An aspartate next to the C terminus stood out on this target, the ferredoxin subunit of a naphthalene 1,2-dioxygenase system from Alphaproteobacteria. In the starting complex with an antibody Fv, it met an arginine, a lysine and a phenylalanine ring at once.

Target sequence: MRIPLAQLPANGTHIVECDGRRVLLCRSQKGIHAIAEMCPHQKLSLDGGRVRGDFIMCPHHGARFNLEDGRSLSPLTTNGLTLYPVRIDGDMIEVDC

Starting Fv: VH: QVQLVQSGAEVKKPGSSVKVSCKASGGTFGDSPVSWVRQAPGQGLEWMGWIVATSGKANYAQKFQGRVIITADESSNTAYMELNSLKSEDTAVYYCAKSMVFYGPRGRPVDGGILEIWGQGTMVTVSS VL: DIVLTQTPLSLPVSLGDQASISCRSSQSVVDSNGRTRLHWYLQKPGQSPKLLIYKGSKRASGVPDRFSGSGSGTDFTLKISRVEAEDLGVYFCSQSLYDNSSTFGAGTKLELK

Predicted starting complex, target first:
Amino acid sequence: MRIPLAQLPANGTHIVECDGRRVLLCRSQKGIHAIAEMCPHQKLSLDGGRVRGDFIMCPHHGARFNLEDGRSLSPLTTNGLTLYPVRIDGDMIEVDC
Amino acid sequence: QVQLVQSGAEVKKPGSSVKVSCKASGGTFGDSPVSWVRQAPGQGLEWMGWIVATSGKANYAQKFQGRVIITADESSNTAYMELNSLKSEDTAVYYCAKSMVFYGPRGRPVDGGILEIWGQGTMVTVSS
Amino acid sequence: DIVLTQTPLSLPVSLGDQASISCRSSQSVVDSNGRTRLHWYLQKPGQSPKLLIYKGSKRASGVPDRFSGSGSGTDFTLKISRVEAEDLGVYFCSQSLYDNSSTFGAGTKLELK
Repeated sequence: MRIPLAQLPANGTHIVECDGRRVLLCRSQKGIHAIAEMCPHQKLSLDGGRVRGDFIMCPHHGARFNLEDGRSLSPLTTNGLTLYPVRIDGDMIEVDC
Repeated sequence: QVQLVQSGAEVKKPGSSVKVSCKASGGTFGDSPVSWVRQAPGQGLEWMGWIVATSGKANYAQKFQGRVIITADESSNTAYMELNSLKSEDTAVYYCAKSMVFYGPRGRPVDGGILEIWGQGTMVTVSS
Repeated sequence: DIVLTQTPLSLPVSLGDQASISCRSSQSVVDSNGRTRLHWYLQKPGQSPKLLIYKGSKRASGVPDRFSGSGSGTDFTLKISRVEAEDLGVYFCSQSLYDNSSTFGAGTKLELK
């Protein structure tokens, strides 16, 4: 799965479809991350969630997750994020789904 | 684009050692694994091991464990492969190759086996 | 201890032919996350190998679309839709399932009749 960097705003998110699953790209100050779109807490979309430093906050109930390793940072859930490997190739993001 | 430039051909006697260098030009190795692969005359490719220059972490093929030492000098953008106790069977072209890198959890490289950029090769001949 | 068996070992062609090269692995080269760890290289005479296809089907940068990779699990195929003179050489499949056990097939020589 490849998409231009330009489609992913700073501190923003962008949904892509990869092998029939929805993957959320997240751009933090620490880099580009690829996660499963659905929040582990209640399976609502993380798209549009607040991206800061090394975490994303779910826009629905505020569950926070570390973008580097996927671990939950809040008591709302013990389940972490599914992470997908990423590569930056020039001006393109490649996701290993 | 990064290019890999290797040291020149060598002729060695059995029982000696060889150290081949691989310098990144036009960039750095970064977090990409650098692999060493050899090819005996008229034969196929044989993977020997890899190193990540920034961490110094190396992994070796079982066949070469104990005989090969793979190192890197991050400040000079150079990786090295040293093969000890040479035999005539070690006569081969030795390649270095820089891996395509995907970043997994905690920003760690998760695939060192996709060899995207290759050096020109170094012929090592082992003869009496 | 993953063995890759390529067939044929030699493939004579005329320019413009379609070519098909097989790579069979002794065990699945799909990792625990469902990702295919099989790759293809071309080595032209007197040159270093060059990456063609990675992860079963993805073309490396600068590789023409006449090259395609397919397969699953243990059986993989590299196809060239129209062979050009620059495509002649030895094709190797490779697996990278585990960090310390990468292996290569024996090679398939694509050569003129």

All structures and binding outcomes here were predicted by computer, and none was measured. Numbering runs sequentially along each chain, without an antibody scheme. Binder residues carry the prefix VH or VL, and unprefixed residues belong to the target.

That aspartate, D96, formed salt bridges with VL R35 and VL K55, while VL Y54 hydrogen-bonded to E94. CDR-H3 covered the neighbouring surface, laying VH F102 across P85, V86, R87, E94 and D96 and reaching the loop at E68 and D69 with VH R106. Each step mutated the working design, meaning the best one so far.

## Step 1: VH 101 and 102, VL 35

VH V101I, VH F102Y and VL R35N greatly reduced predicted binding, and the complex could not be modelled reliably. VH V101 had only grazed V86 and R87. The other mutations added a hydroxyl to a closely packed ring and removed a charge paired with D96, either of which could have been costly.

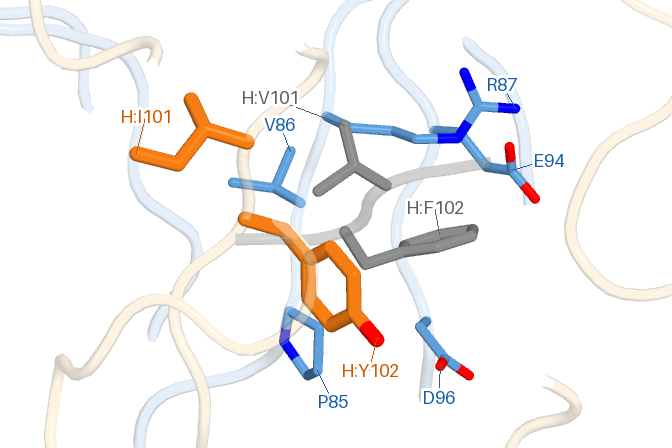
VH F102Y and VH V101I near P85, V86 and R87, with old side chains gray, new ones orange and target residues blue. Here and below, any dashes link polar atoms that lie close in one sampled model; a bond that most other predictions lack is treated as absent in the text.

## Step 2: VL 33, 35 and 55

With VL N33L, VL R35Y and VL K55Y, the Fv was expected to be a much weaker binder. VL N33 had no stable contact, but the other two residues had supplied the salt bridges to D96. Neutral tyrosines could not replace those charges, which may explain why no dependable pose emerged.

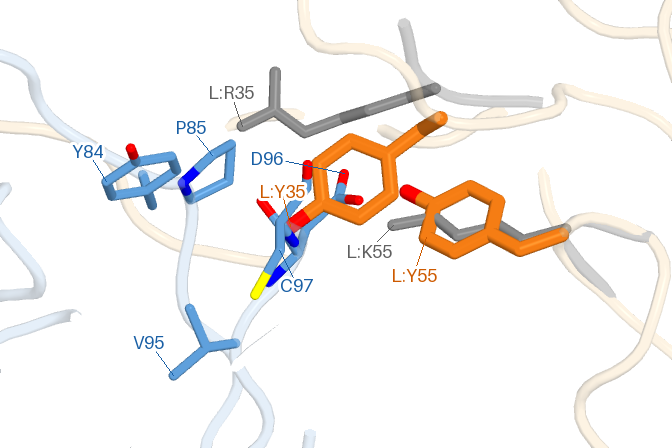
VL R35Y and VL K55Y near P85 and D96, overlaid on the earlier pose.

## Step 3: VH 103 and 105, VL 35

Predicted binding fell sharply with VH Y103T, VH P105Y and VL R35N. VH Y103 had made a main-chain hydrogen bond with V86, and VH P105 had rested against L83. The new contacts were uncertain, but losing proline may have loosened the loop while asparagine again deprived D96 of a countercharge.

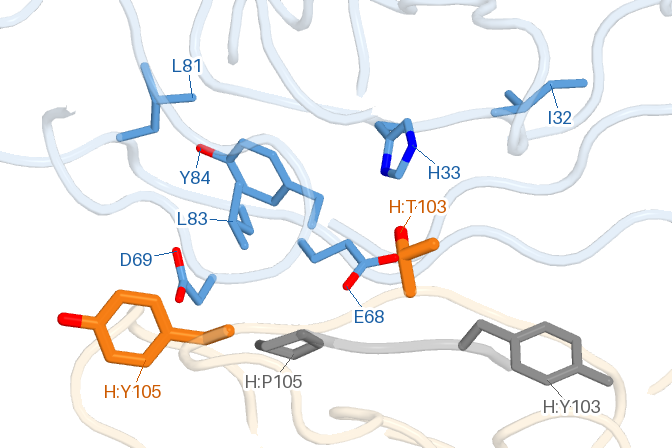
VH Y103T and VH P105Y near E68, D69 and L83.

## Step 4: VH 102, 103 and 116

VH F102S, VH Y103H and VH E116S gave a far weaker predicted binder, with no trustworthy placement. Serine was probably too small to cover the surface beneath VH F102, and it could not reproduce the salt bridge from VH E116 to R87. The histidine's effect could not be separated from these.

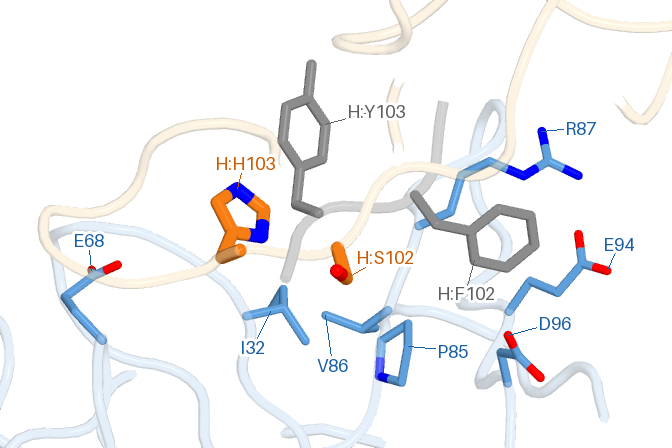
VH F102S and VH Y103H near P85, V86 and R87.

## Step 5: VH 102 and 103, VL 35

Combining VH F102S, VH Y103R and VL R35Y strongly reduced predicted binding and left the pose unresolved. Arginine could in principle have kept the main-chain bond to V86, so the likelier losses were the ring over P85 and the charge beside D96.

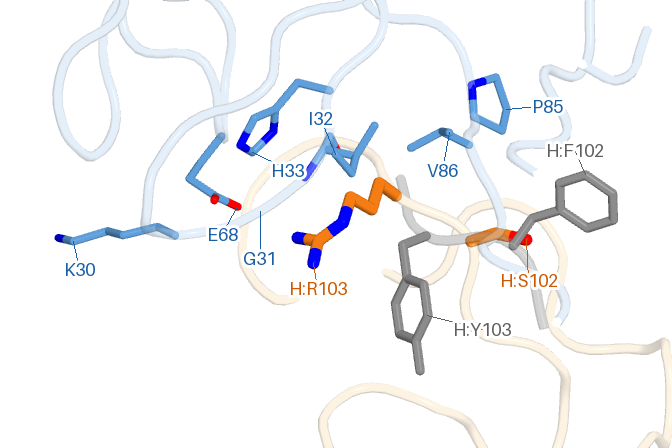
VH F102S and VH Y103R near E68, P85 and V86.

## Step 6: VH 102, VL 54 and 55

The variant carrying VH F102Y, VL Y54S and VL K55N was expected to bind much more weakly. No reliable complex was obtained. Besides making the central ring more polar, the mutations shortened the framework side chain that had reached E94 and neutralized a partner of D96.

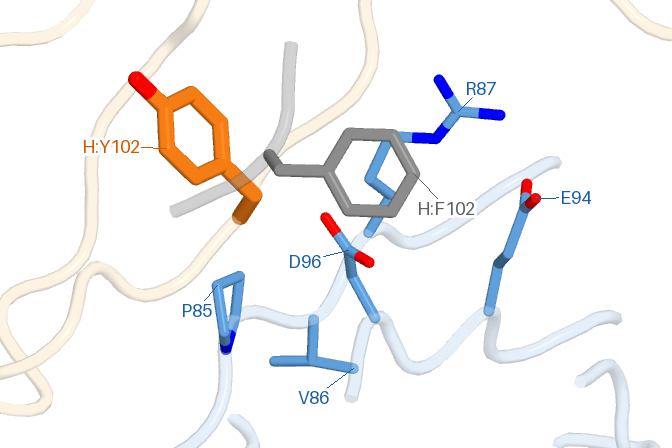
VH F102Y among P85, R87, E94 and D96.

## Step 7: VH 102 and 104, VL 54

After VH F102L, VH G104P and VL Y54D, predicted binding was greatly reduced and the pose uncertain. Leucine lacked the ring's flat face, and proline restricted the backbone where glycine had brushed P85. In the old arrangement, the new aspartate would also have faced the like charge of E94.

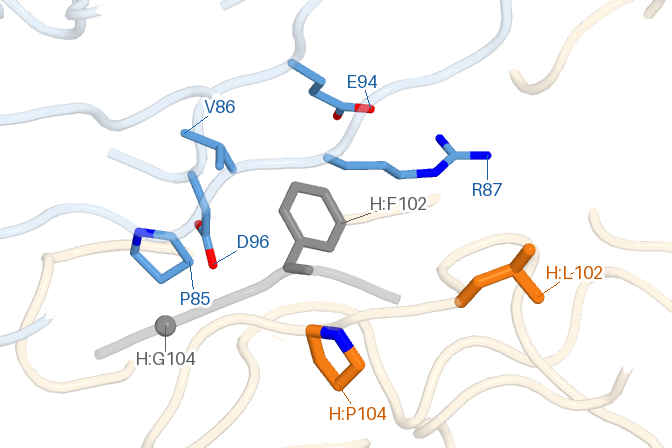
VH F102L and VH G104P near P85 and V86, superposed on the earlier pose.

## Step 8: VH 103 and 106, VL 54

A much weaker binder was predicted for VH Y103G, VH R106Q and VL Y54H, without a settled binding mode. Glutamine gave up the salt bridge to D69, glycine may have slackened the backbone paired with V86, and histidine may have fallen short of E94.

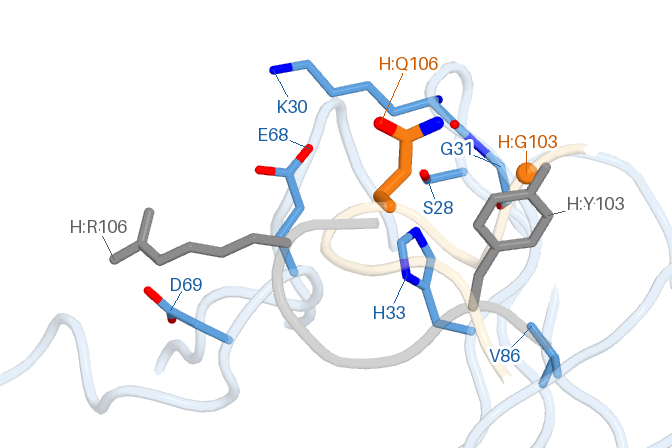
VH R106Q and VH Y103G near E68, D69 and V86, placed on the earlier pose.

## Step 9: VH 105, VL 33 and 35

VH P105I, VL N33G and VL R35P reduced predicted binding severely. The proline against L83 and the arginine against D96 were both gone. All three mutations also altered backbone freedom, so the loops may have changed shape, although the model was too uncertain to show this.

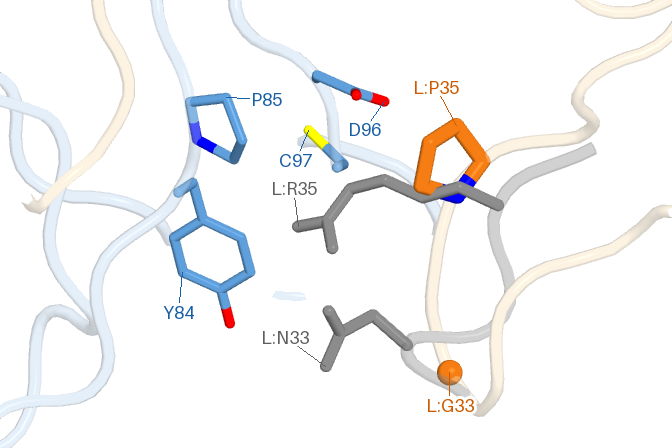
VL R35P and VL N33G near P85 and D96, overlaid on the earlier pose.

## Step 10: VH 100 and 104, VL 58

With VH M100E, VH G104W and VL K58F, expected binding was far weaker. VH M100 had lain against R87, whereas VH G104 and VL K58 had only skimmed P85 and E94, respectively. The new rings may have crowded the interface, but no credible pose confirmed it. The starting Fv remained the working design.

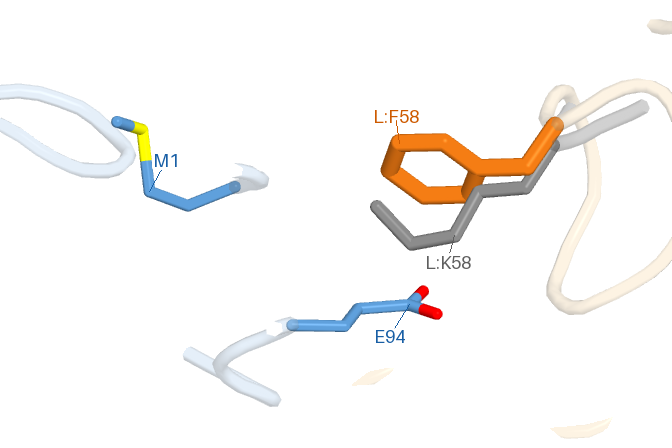
VL K58F near M1 and E94, superposed on the earlier pose.

## Step 11: VH 103 and 112, VL 33

VH Y103F, VH G112L and VL N33K improved predicted binding, and all were carried forward. VH F103 kept the main-chain bond to V86, VH L112 lightly touched D96, and VL K33 found no lasting partner. Meanwhile VL R35 lost its contact with P85 and its hydrogen bond to the D96 backbone, and VL Y54 no longer packed against E94. These contacts did not explain the gain.

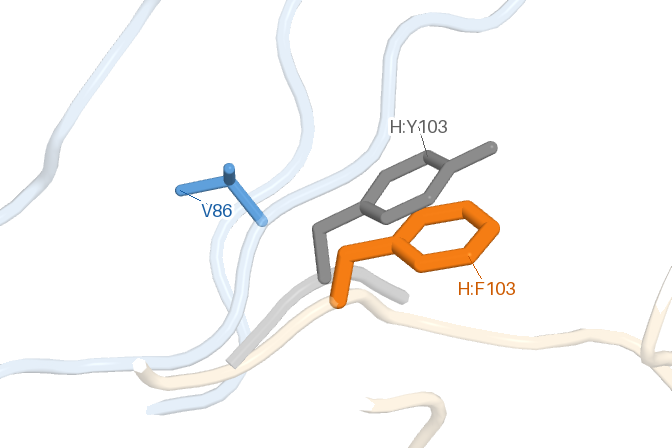
VH Y103F beside V86.

## Step 12: VH 103, VL 35 and 61

Adding VH F103K, VL R35K and VL S61T produced a stronger predicted binder, which became the working design. VL K35 retained the salt bridge to D96, hydrogen-bonded to its backbone and extended its packing to C97. VL T61 hydrogen-bonded to D89, which serine had only grazed, and R2 gained hydrogen bonds from VL Y54 and the VL R59 backbone.

VH K103 preserved the bond to V86, as suits an interaction between main chains, and VH R106 no longer sat near the like-charged R71. Any of these changes could have contributed.

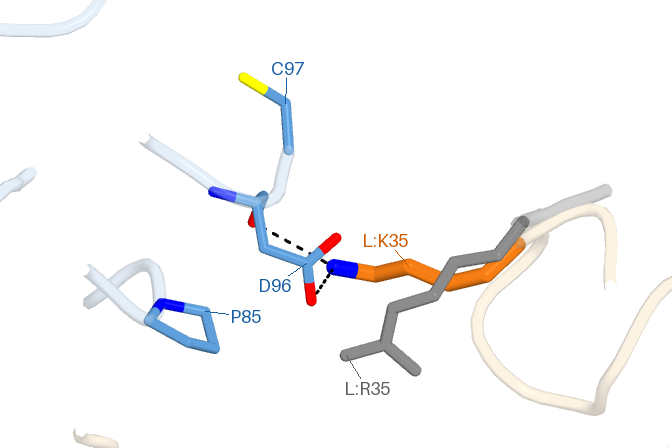
VL R35K with P85, D96 and C97.

## Step 13: VH 103 and 107, VL 35

Predicted binding was reduced by VH K103F, VH G107N and VL K35R, so none was kept. The V86 bond persisted and VH N107 made no steady contact, but VL R35 held only the salt bridge to D96. The newly gained bonds to R2 disappeared, and VH R106 again approached R71. Together these may have outweighed new packing of VL K55 against D96.

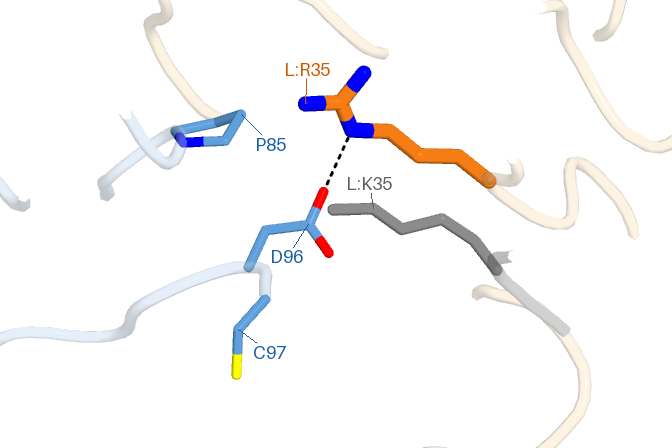
VL K35R with P85, D96 and C97.

## Step 14: VH 101 and 102, VL 35

VH V101E, VH F102M and VL K35N were expected to make a much weaker binder. The glutamate's proximity to R87 brought no evident rescue, and the complex was poorly defined. Exchanging a flat ring for a flexible chain and removing a charge beside D96 were both plausible causes.

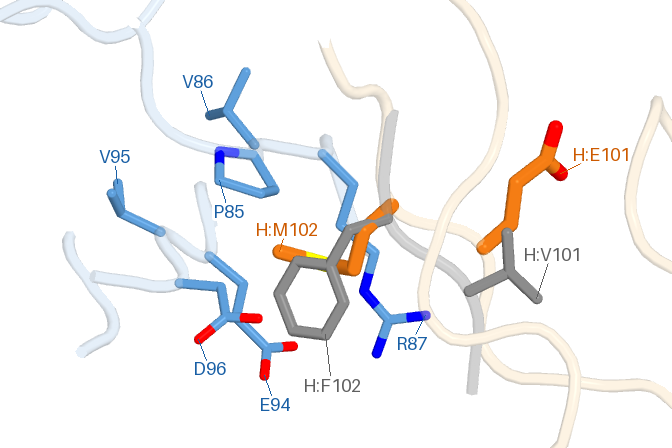
VH F102M and VH V101E near P85, R87 and E94.

## Step 15: VH 103 and 111, VL 35

With VH K103F, VH D111Y and VL K35R, predicted binding improved, and this became the working design. VH F103 kept the V86 bond. VL R35 packed against D96 and kept the salt bridge, but lacked the lysine's backbone bond and C97 contact, and VL R59 let go of R2.

This variant shared two mutations with step 13, so their opposite outcomes traced to having VH D111Y in place of VH G107N. Neither position contacted the target steadily. An indirect effect on loop shape, or one less negative charge near an acidic site, was a possible reason.

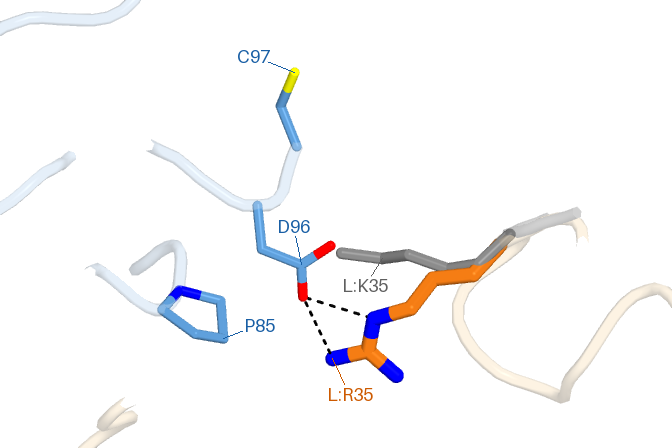
VL K35R beside P85, D96 and C97.

## Step 16: VH 103, 106 and 110

VH F103E, VH R106G and VH V110F sharply reduced predicted binding, leaving no reliable pose. Glycine removed the side chain paired with D69, and glutamate added negative charge to a loop that had lain against acidic residues. Phenylalanine may also have been too large where valine had fitted against P85.

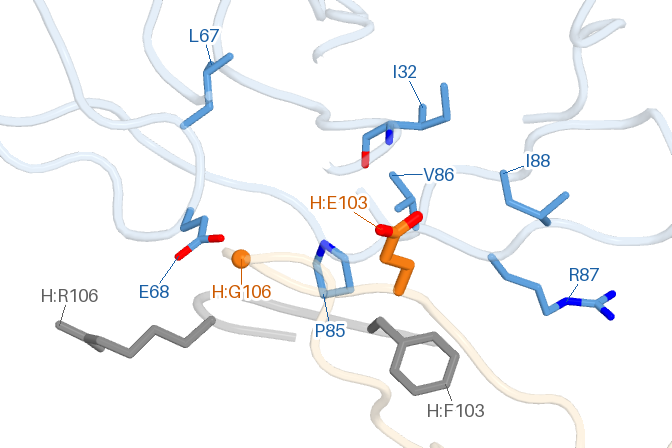
VH F103E and VH R106G near E68, P85 and V86, placed on the earlier pose.

## Step 17: VH 103 and 112, VL 54

The Fv with VH F103Y, VH L112F and VL Y54K was expected to be a far weaker binder. VH Y103 kept the V86 bond, VH F112 pressed against D96, and VL K54 replaced tyrosine's hydrogen bond and packing at E94 with a salt bridge. However, packing was lost between VH V110 and P85 and between VL R35 and D96. The larger ring may have displaced its neighbours, or the ion pair may have been a poor substitute for tyrosine.

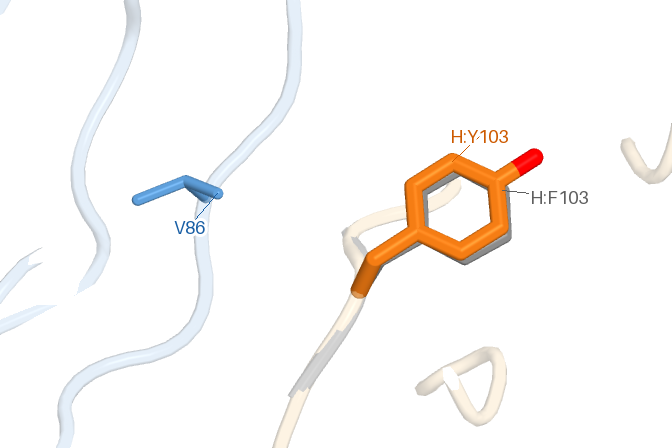
VH F103Y beside V86.

## Step 18: VH 102 and 108, VL 99

Predicted binding dropped steeply with VH F102Y, VH R108P and VL D99I, and the pose became uncertain. Only VH F102 had been in steady contact with the target. That cast suspicion on the added hydroxyl, although the other mutations could have distorted their loops.

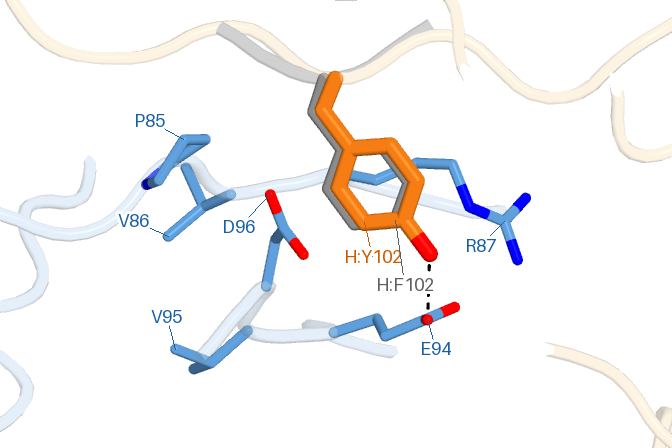
VH F102Y among P85, V86, R87, E94 and D96.

## What the predictions favored

The design from step 15 was the best overall, with predicted binding greatly improved over the start. It carried VH Y103F, VH D111Y, VH G112L, VL N33K and VL S61T.

Final Fv: VH: QVQLVQSGAEVKKPGSSVKVSCKASGGTFGDSPVSWVRQAPGQGLEWMGWIVATSGKANYAQKFQGRVIITADESSNTAYMELNSLKSEDTAVYYCAKSMVFFGPRGRPVYLGILEIWGQGTMVTVSS VL: DIVLTQTPLSLPVSLGDQASISCRSSQSVVDSKGRTRLHWYLQKPGQSPKLLIYKGSKRATGVPDRFSGSGSGTDFTLKISRVEAEDLGVYFCSQSLYDNSSTFGAGTKLELK

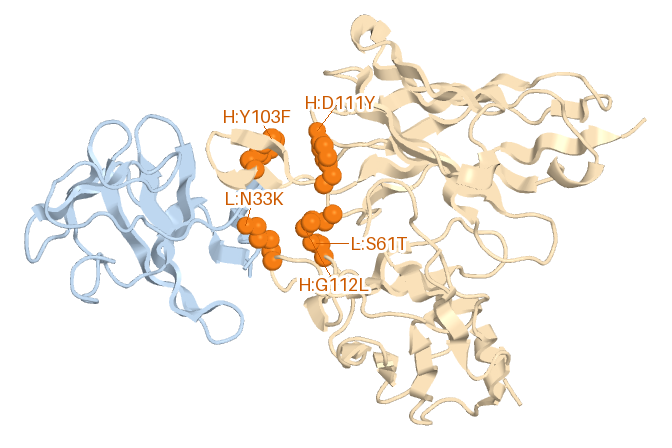
The final complex, with the target pale blue, the binder pale orange and side chains that differ from the start as orange spheres.

The predictions favored a nonpolar centre, with phenylalanine at VH 102 spanning P85 to R87, E94 and D96. Around it, VH M100 lay against R87, VH P105 against L83 and VH V110 against P85. VH 103 held V86 through its backbone, a bond that tyrosine, phenylalanine and lysine all supported.

At the rim they favored complementary polar groups: arginine or lysine at VL 35 and lysine at VL 55 for D96, VH R106 for D69, VH E116 for R87, and tyrosine at VL 54 for E94. In the final model, VL K58 also paired with D19 and VL T61 hydrogen-bonded to R2.

They disfavored every variant that replaced VH F102 or VL Y54, or removed a positive partner of D96 or D69, although such mutations always came with others. The predicted gains came from keeping that chemistry in place while varying the periphery and the side chain at VH 103.